User: The target is a DUF6455 family protein from Sedimentitalea.

Target sequence: MGIFSNLYKSTDLVNGMADRLCVGMSEFISQNPERYAPLLRTMAIKCTGCSAQADCHRLQGRSMHLDKAPMYCVNKTTLDALRQR

Starting antibody Fv, with heavy (HC) and light (LC) chains each numbered sequentially: VH: EVQLQESGPSLVKPSQTLSLTCSVTGDSITSSLWSWIRKFPGNKLEYMGYISPSGITFYHPSLKSRISITRDTSKNQHYLQLSSVTTEDTATYYCANDDKDYWGEGTLVTVSA VL: DIVLTQSPATLSVTPGDSVSLSCRASQSVLKLLHWYQQKSHESPRLLIKYASTLESGIPSRFSGSGSGTDFTLSINSVETEDFGMYFCQQNLYDPKTFGGGTKLEIK

Backbone model:
């Protein structure tokens, strides 16, 4: 857990997943940082507690586009909801 | 009004475990992200780690083998333990609410033989 | 770790002067850059959040600008109560990191 939990930055995993889902987190934060920066922070904290970071990283390495967040993603509900906006 | 108060020993011997308590009044510790920060001599600030509302912890990689952040929600307190201290751990230690930016008063801990 | 480089290290001014303090991040932190003031024997006080949003209760002579890697804290017409340390802090990546600080001294 500890050794492998340091291999990936949680913020990079969240932003990478958001990119594959066409969720423009940097654009949301640029336009309304008080609303979207805490949301990104919350997602990154959840990802820090996640045991599936390696699976997430591998999926991102092989896929440039996703229609939905994978079922193992602790941020699936939030990311999928942001995608449909 | 929210108040944060650090408590614990001001002097710790090398190789011992530094243990600090943050007592919170005026807010629930399960509603926010709570952290420990320290300020070294020379005005360098270091974010040590946090505990989230759901109990997820994060620790600075340089401290990871020596640090523990825990909480007791019934006492509305969170705790820092830093093991195997050296004189380089001499600092003022702050507890903080990261979400609402409340800081405790800080407590100076000196590590000396 | 994201390194935040603050300049200058020390800034000596006369009350009434306007000043700018620089913070440069080693990689983009978007707008998740915050400015703190710390006076002697006090805890840090948040001045500016999200690069440019003035915290409630902070005098309007303080302002912030920037995004990405280059950020500025400006103080219009410095008052004697403003001297002390100023730190920038990023909250995009864990661990959160602080700049080395700028000491504002009143001549």
């Amino acid at each position: 857990m500890g050794i492998f939990s340091n291999l990936y930055k949680s913020t990079d995993l969240v932003n990478g997943m958001a990119d594959r889902l066409c969720v423009g987190m940097s654009e949301f934060i640029s336009q309304n940082p008080e609303r979207y920066a805490p949301l990104l922070r919350t997602m990154a904290i959840k990802c820090t507690g996640c045991s599936a970071q390696a699976d997430c990283h591998r999926l991102q390495g092989r896929s440039m586009h996703l229609d939905k967040a994978p079922m193992y993603c602790v941020n699936k509900t939030t990311l999928d909801a942001l995608r449909q906006r | 009004e929210v108040q944060l108060q650090e408590s614990g020993p001001s002097l710790v011997k090398p190789s011992q475990t530094l243990s600090l308590t943050c007592s919170v009044t005026g807010d629930s510790i399960t509603s926010s992200l709570w952290s420990w920060i320290r300020k070294f001599p020379g005005n360098k600030l270091e974010y040590m780690g946090y505990i989230s509302p759901s109990g997820i912890t994060f620790y600075h990689p340089s401290l990871k083998s020596r640090i523990s952040i825990t909480r007791d929600t019934s006492k509305n307190q969170h705790y820092l333990q830093l093991s195997s201290v050296t004189t380089e751990d001499t600092a003022t230690y702050y507890c903080a609410n990261d979400d609402k930016d409340y800081w405790g008063e800080g407590t100076l801990v000196t590590v000396s033989a | 770790d994201i390194v935040l480089t603050q300049s200058p290290a020390t800034l000596s001014v006369t009350p009434g002067d306007s000043v700018s303090l620089s913070c440069r991040a080693s990689q983009s932190v978007l707008k998740l850059l915050h400015w703190y003031q710390q006076k002697s024997h006090e805890s840090p006080r948040l001045l500016i959040k999200y690069a440019s949003t003035l915290e409630s209760g902070i005098p309007s002579r303080f302002s912030g600008s920037g995004s990405g890697t280059d950020f500025t804290l400006s103080i219009n017409s410095v008052e004697t109560e403003d001297f002390g340390m100023y730190f920038c802090q990023q909250n995009l990546y864990d661990p959160k990191t602080f700049g080395g600080g700028t000491k504002l001294e009143i001549k």

All structures and outcomes here are computed predictions, untested by experiment.

Consider LC L30V with LC K49R. Do they raise, lower or preserve predicted binding?

Advisor: They lower it sharply, so the starting design remains the parent. There, LC Leu30 rests against target Ile29, and framework LC Lys49 grazes target Glu34. The shorter valine may lose that hydrophobic contact, but the variant cannot be placed reliably, and neither change can be singled out.

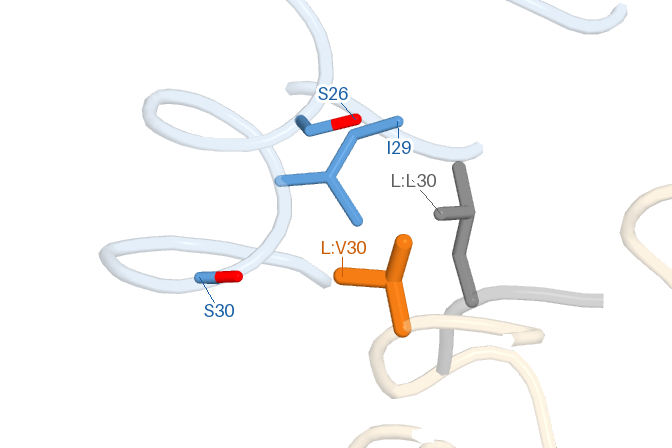
LC L30V near target Ser26, Ile29 and Ser30, with the old side chain gray, the new one orange and target residues blue. Only one of the repeated predictions is pictured each time, with dashes for its possible hydrogen bonds; only those that persist from model to model count as bonds in the text.

User: How should a design with HC L33F, HC F58H and LC D94L rank against the parent?

Advisor: Far below it in predicted binding. In the parent, HC Leu33 contacts target Ile45, HC Phe58 has no steady partner, and LC Asp94 forms a salt bridge with target Arg41. No dependable pose emerges. Leucine cannot make that bridge, which is one plausible cost.

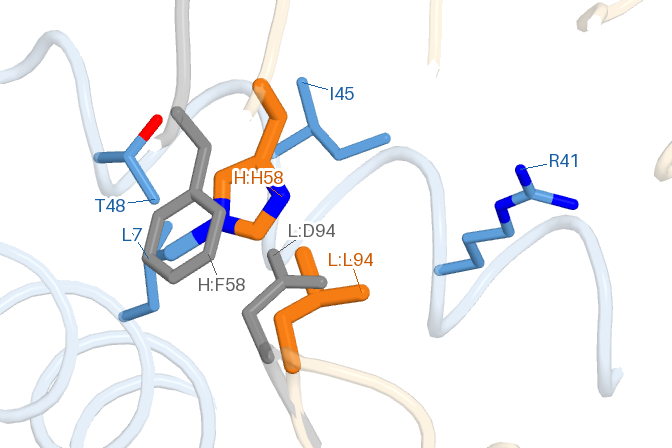
LC D94L and HC F58H with target Leu7, Arg41, Ile45 and Thr48.

User: Is binding preserved, improved or reduced following HC D98E, LC K31L and LC L92Y?

Advisor: Improved, the prediction says, and this becomes the parent. In CDR-H3, Asp98 hardly reaches target Arg41, whereas glutamate, one carbon longer, forms a salt bridge. LC Leu31 keeps the lysine's contact with target Pro33 and trades Ser30 for Ile29, a good hydrophobic match. LC Tyr92 retains the packing and backbone hydrogen bond to target Thr11, while adding contact with Leu40 and a hydrogen bond to Asn15.

Elsewhere, LC Leu30 leaves target Ile29, LC Asn91 loses its hydrogen bond to target Arg41, and the positive LC Lys96 no longer sits close to that arginine. The three changes share the credit.

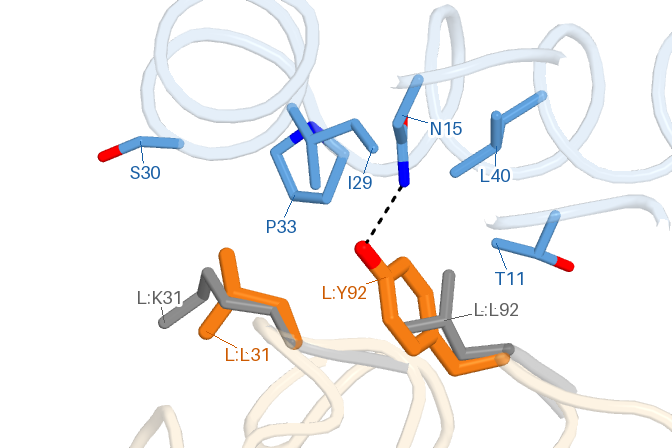
LC L92Y and LC K31L with target Thr11, Asn15, Ile29, Ser30, Pro33 and Leu40.

User: State whether LC L32I with LC Y50R is favourable or unfavourable for binding.

Advisor: Strongly unfavourable, as modelled. The parent's LC Leu32 touches target Ile29 and Ala37, while LC Tyr50 in CDR-L2 lies across target Pro33, Glu34, Ala37 and Pro38. Arginine may replace that broad ring poorly, and isoleucine branches differently, but there is no trustworthy pose to check.

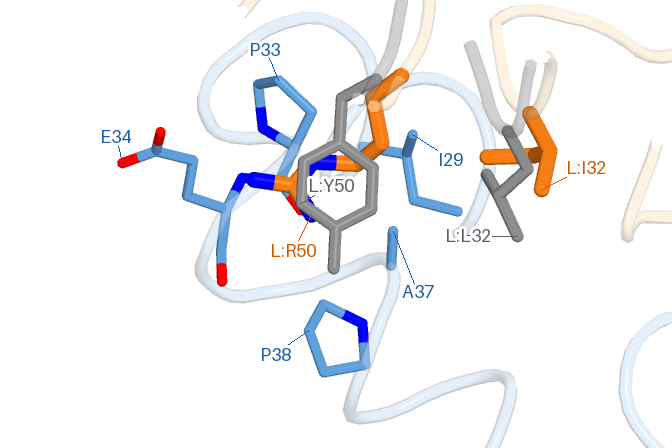
LC Y50R and LC L32I overlaid on the parent's pose, beside target Ile29, Pro33, Glu34, Ala37 and Pro38.

User: How does LC K49V with LC Y50L compare with the parent in affinity?

Advisor: It falls far short in predicted affinity. LC Lys49 only brushes target Glu34, so losing the aromatic cover of LC Tyr50 seems the likelier cause, although the variant's placement is uncertain.

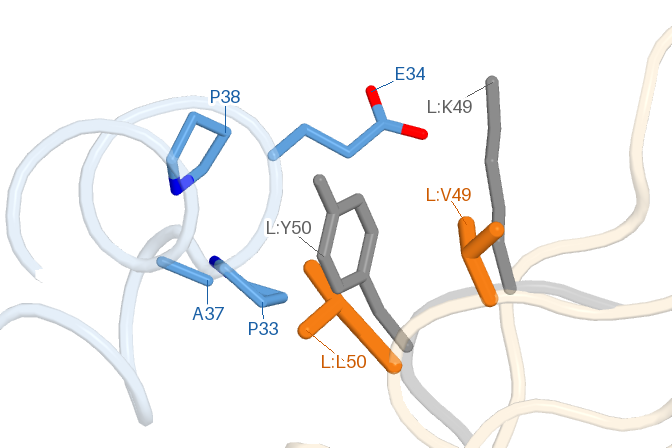
LC Y50L and LC K49V overlaid on the parent's pose, beside target Pro33, Glu34, Ala37 and Pro38.

User: Suppose HC Y50R and HC S52I were present. Would this be a poorer binder?

Advisor: Yes, a much poorer one is predicted. HC Tyr50 in CDR-H2 packs against target Ile45; arginine instead brings a positive charge near target Arg41, probably repelling it. HC Ile52, like the serine, scarcely meets Ile45. The pose shifts, and contacts elsewhere with target Thr48, Ile29 and Pro33 are lost.

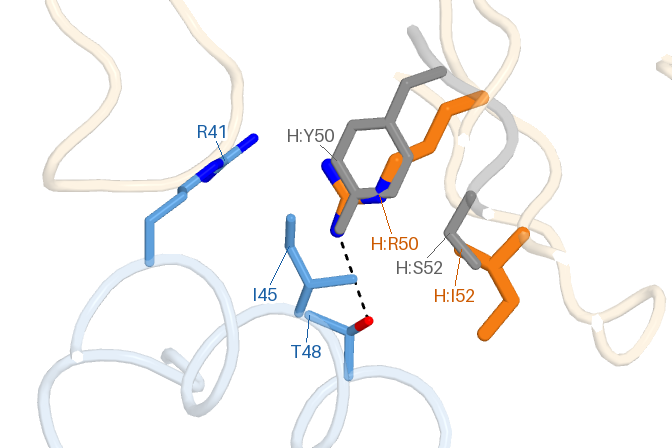
HC Y50R and HC S52I with target Arg41, Ile45 and Thr48.

User: Consider LC Y50W with LC Y93N. Do they raise, lower or preserve binding?

Advisor: They greatly lower predicted binding. LC Trp50 covers the same residues as the tyrosine. LC Tyr93 lies along target Lys9, Thr11 and Asp12 and hydrogen-bonds to Asp12; asparagine touches Lys9 and bonds to Thr11, giving up Asp12. LC Leu32 also loses target Ile29, LC Tyr92 loses target Leu40, and LC Lys96 nears the like charge of target Arg41. Either change could be responsible.

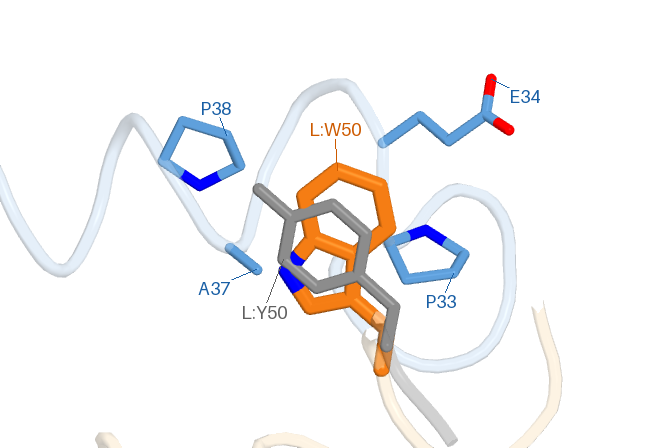
LC Y50W with target Pro33, Glu34, Ala37 and Pro38.

User: Where should HC I56L, LC Y50F and LC Y93A together rank against the parent?

Advisor: Far below it in modelled binding. HC Ile56 sits against target Ile45, Thr48 and Gly49, whereas leucine only skims Ile45 and Gly49. LC Phe50 loses target Pro38, and LC Ala93 keeps only target Thr11. LC Asn91 regains its hydrogen bond to target Arg41, but LC Leu32 loses target Ile29. Thinner packing at several sites probably adds up.

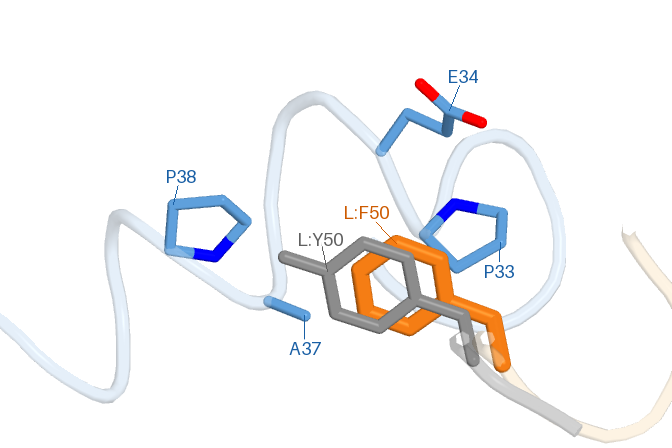
LC Y50F with target Pro33, Glu34, Ala37 and Pro38.

User: Is binding preserved, improved or reduced following LC N91S and LC Y92F?

Advisor: Greatly reduced, by prediction. LC Asn91 has only marginal contact with target Arg41, and phenylalanine lacks the hydroxyl that LC Tyr92 can offer target Asn15. That bond may matter, but without a reliable pose the cause stays open.

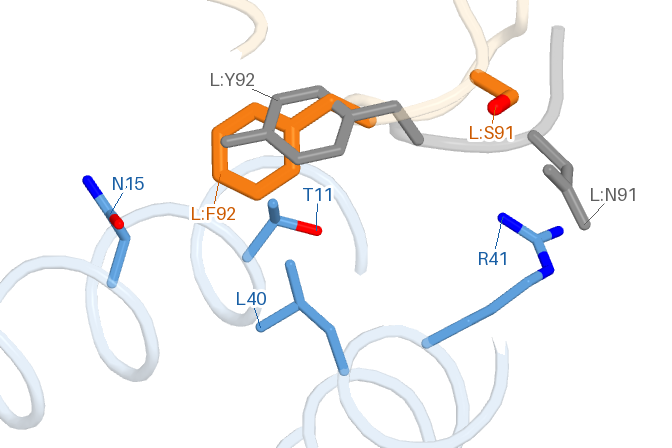
LC Y92F and LC N91S with target Thr11, Asn15, Leu40 and Arg41.

User: State whether combining HC S52R, LC L30I and LC Y92L is favourable or unfavourable.

Advisor: Very unfavourable for computed binding. In the parent, HC Ser52 grazes target Ile45, and LC Leu30 rests on target Ser26. Returning LC Tyr92 to leucine presumably gives up target Asn15 and Leu40, while HC Arg52 adds bulk and charge. The new contacts cannot be assigned with confidence.

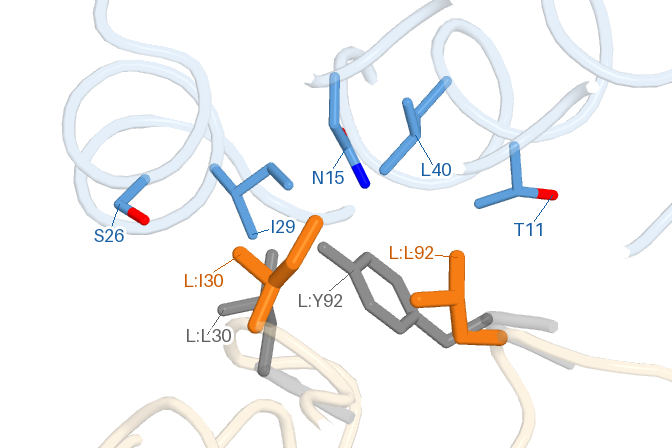
LC Y92L and LC L30I with target Thr11, Asn15, Ser26, Ile29 and Leu40.

User: How does a design with HC I56T, LC K49D and LC Y92E compare with the parent?

Advisor: Its expected affinity falls far short. No clear pose emerges, but each change has a possible cost. HC Thr56 offers less hydrophobic surface to target Ile45, LC Asp49 puts an acid near target Glu34, and LC Glu92 removes the ring that meets target Leu40.

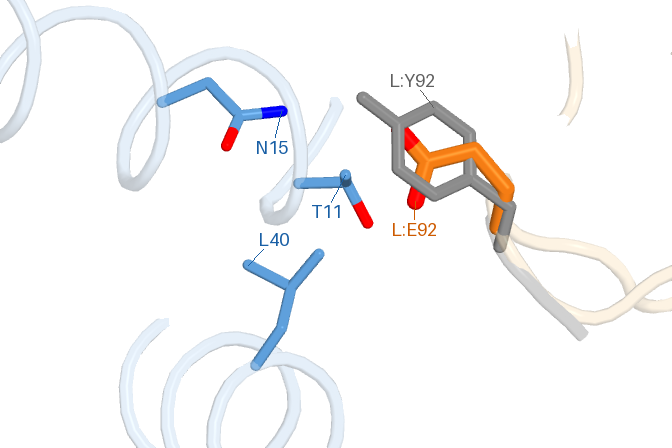
LC Y92E overlaid on the parent's pose, beside target Thr11, Asn15 and Leu40.

User: Suppose HC I56G and LC L30F were present. Would binding be poorer?

Advisor: Yes, far poorer in the prediction. Lacking a side chain, HC Gly56 loses the isoleucine's hold on target Ile45, Thr48 and Gly49. LC Phe30 keeps target Ser26 and adds Ile29, but LC Leu31 loses target Pro33 and LC Leu32 loses Ile29. The added contact apparently cannot offset these losses.

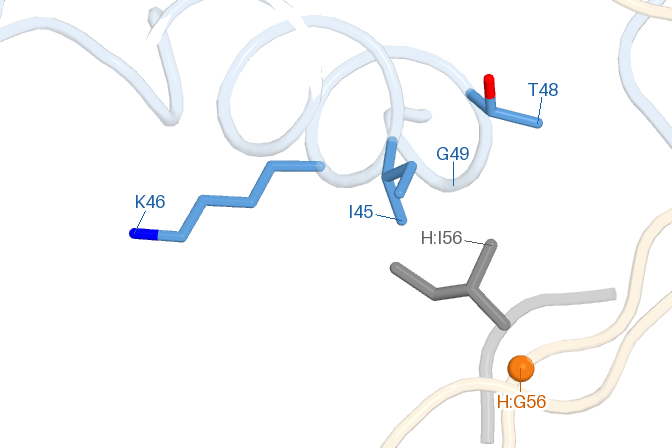
HC I56G with target Ile45, Lys46, Thr48 and Gly49.

User: Consider HC Y50R with LC D94S. Do they raise, lower or preserve binding?

Advisor: They lower modelled binding steeply. The changes remove a ring from target Ile45 and a salt bridge from target Arg41. The new arrangement is uncertain, but adding a positive charge while removing a negative one should suit Arg41 badly.

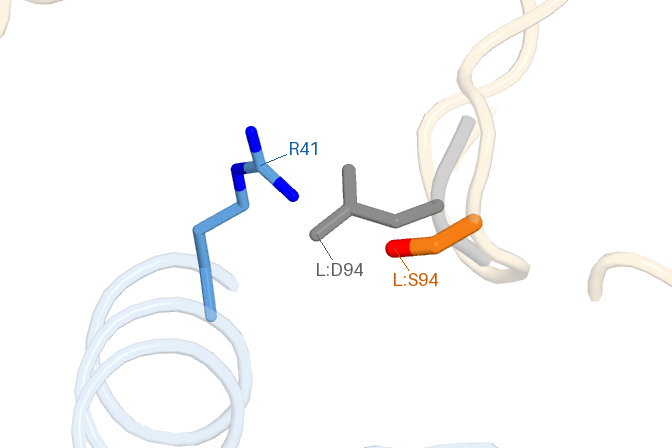
LC D94S overlaid on the parent's pose, beside target Arg41.

User: How should HC Y50F with LC Y93E rank against the parent?

Advisor: Far below it in predicted binding. HC Phe50 retains the ring that meets target Ile45 in the parent, while LC Glu93 replaces a hydrogen-bond partner of target Asp12 with a like charge. Repulsion is plausible, but with no settled pose, the missing HC hydroxyl cannot be ruled out.

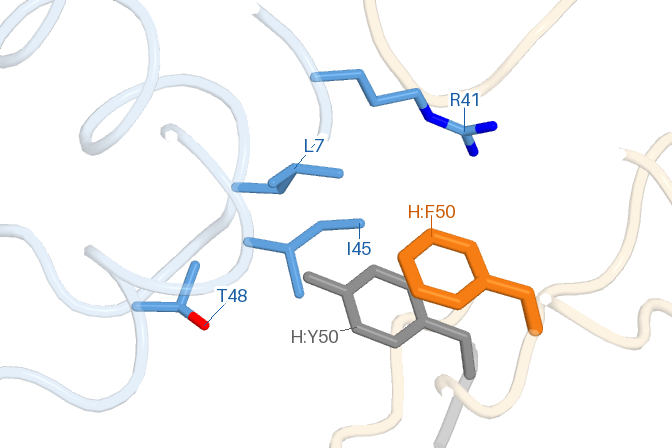
HC Y50F with target Leu7, Arg41, Ile45 and Thr48.

User: Is binding preserved, improved or reduced following LC T53I and LC K96V?

Advisor: Improved, as computed, and both changes join the parent. In CDR-L2, Thr53 hardly reaches target Glu34, whereas the larger isoleucine packs against it. LC Val96, like the lysine, only brushes target Arg41, but carries no positive charge. Better packing, less repulsion or both may explain the gain.

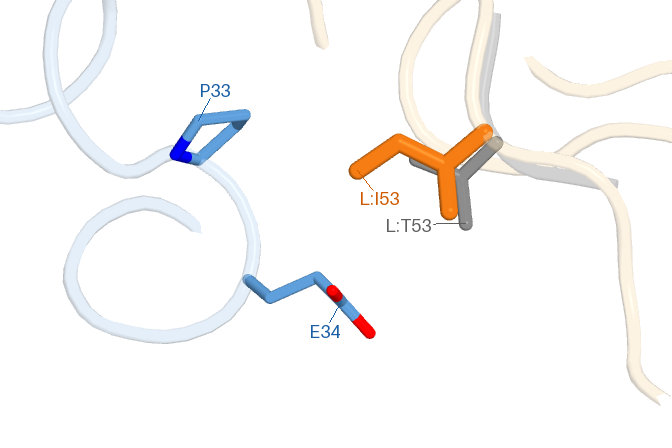
LC T53I with target Pro33 and Glu34.

User: State whether HC L33F with LC Y93T is favourable or unfavourable.

Advisor: Strongly unfavourable for predicted binding, so the parent stays. HC Phe33 contacts target Ile45, as leucine does. LC Thr93 hydrogen-bonds to target Thr11 but loses the tyrosine's packing and its bond to target Asp12, and the pose shifts. This fits the other losses of LC Tyr93, though none is isolated.

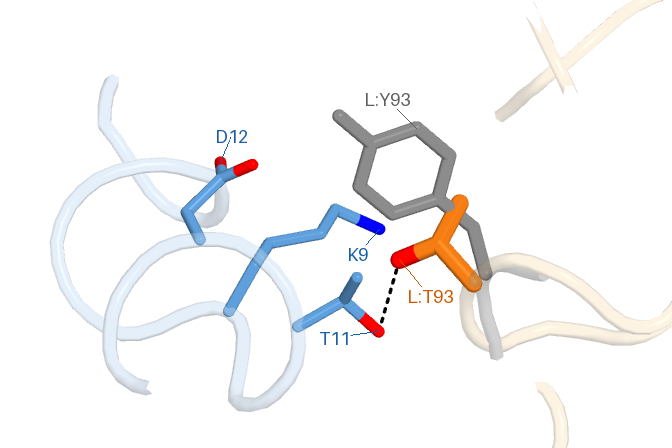
LC Y93T with target Lys9, Thr11 and Asp12.

User: Which design is best overall?

Advisor: The one carrying HC D98E and LC K31L, T53I, L92Y and K96V. Its predicted binding is far better than the starting design's, and its interface is modelled with confidence.

Its sequence: VH: EVQLQESGPSLVKPSQTLSLTCSVTGDSITSSLWSWIRKFPGNKLEYMGYISPSGITFYHPSLKSRISITRDTSKNQHYLQLSSVTTEDTATYYCANEDKDYWGEGTLVTVSA VL: DIVLTQSPATLSVTPGDSVSLSCRASQSVLLLLHWYQQKSHESPRLLIKYASILESGIPSRFSGSGSGTDFTLSINSVETEDFGMYFCQQNYYDPVTFGGGTKLEIK

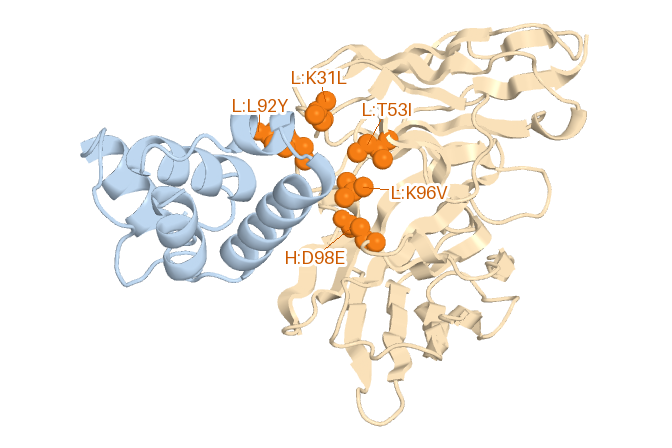
The whole final complex, with the target pale blue, the binder pale orange and side chains that differ from the start as orange spheres.

User: What does this target want from a binder?

Advisor: The predictions favour acids around target Arg41, supplied by HC Glu98 and LC Asp94, with a neutral residue at LC position 96. They favour hydrophobic cover for target Ile45 from HC Leu33, Tyr50 and Ile56, and LC leucines 30 to 32 along target Ser26, Ile29, Pro33 and Ala37. Target Glu34 takes packing from LC Ile53 and, in the best design, a salt bridge from LC Lys49.

Tyrosines supply broad packing and hydrogen bonds. LC Tyr50 spans target Pro33 to Pro38, LC Tyr92 reaches target Thr11, Asn15 and Leu40, and LC Tyr93 meets target Lys9, Thr11 and Asp12.

The predictions disfavour replacing those tyrosines, shrinking HC Ile56, removing LC Asp94 or adding positive charge near target Arg41. Because every design combines changes, these preferences for individual positions remain inferences.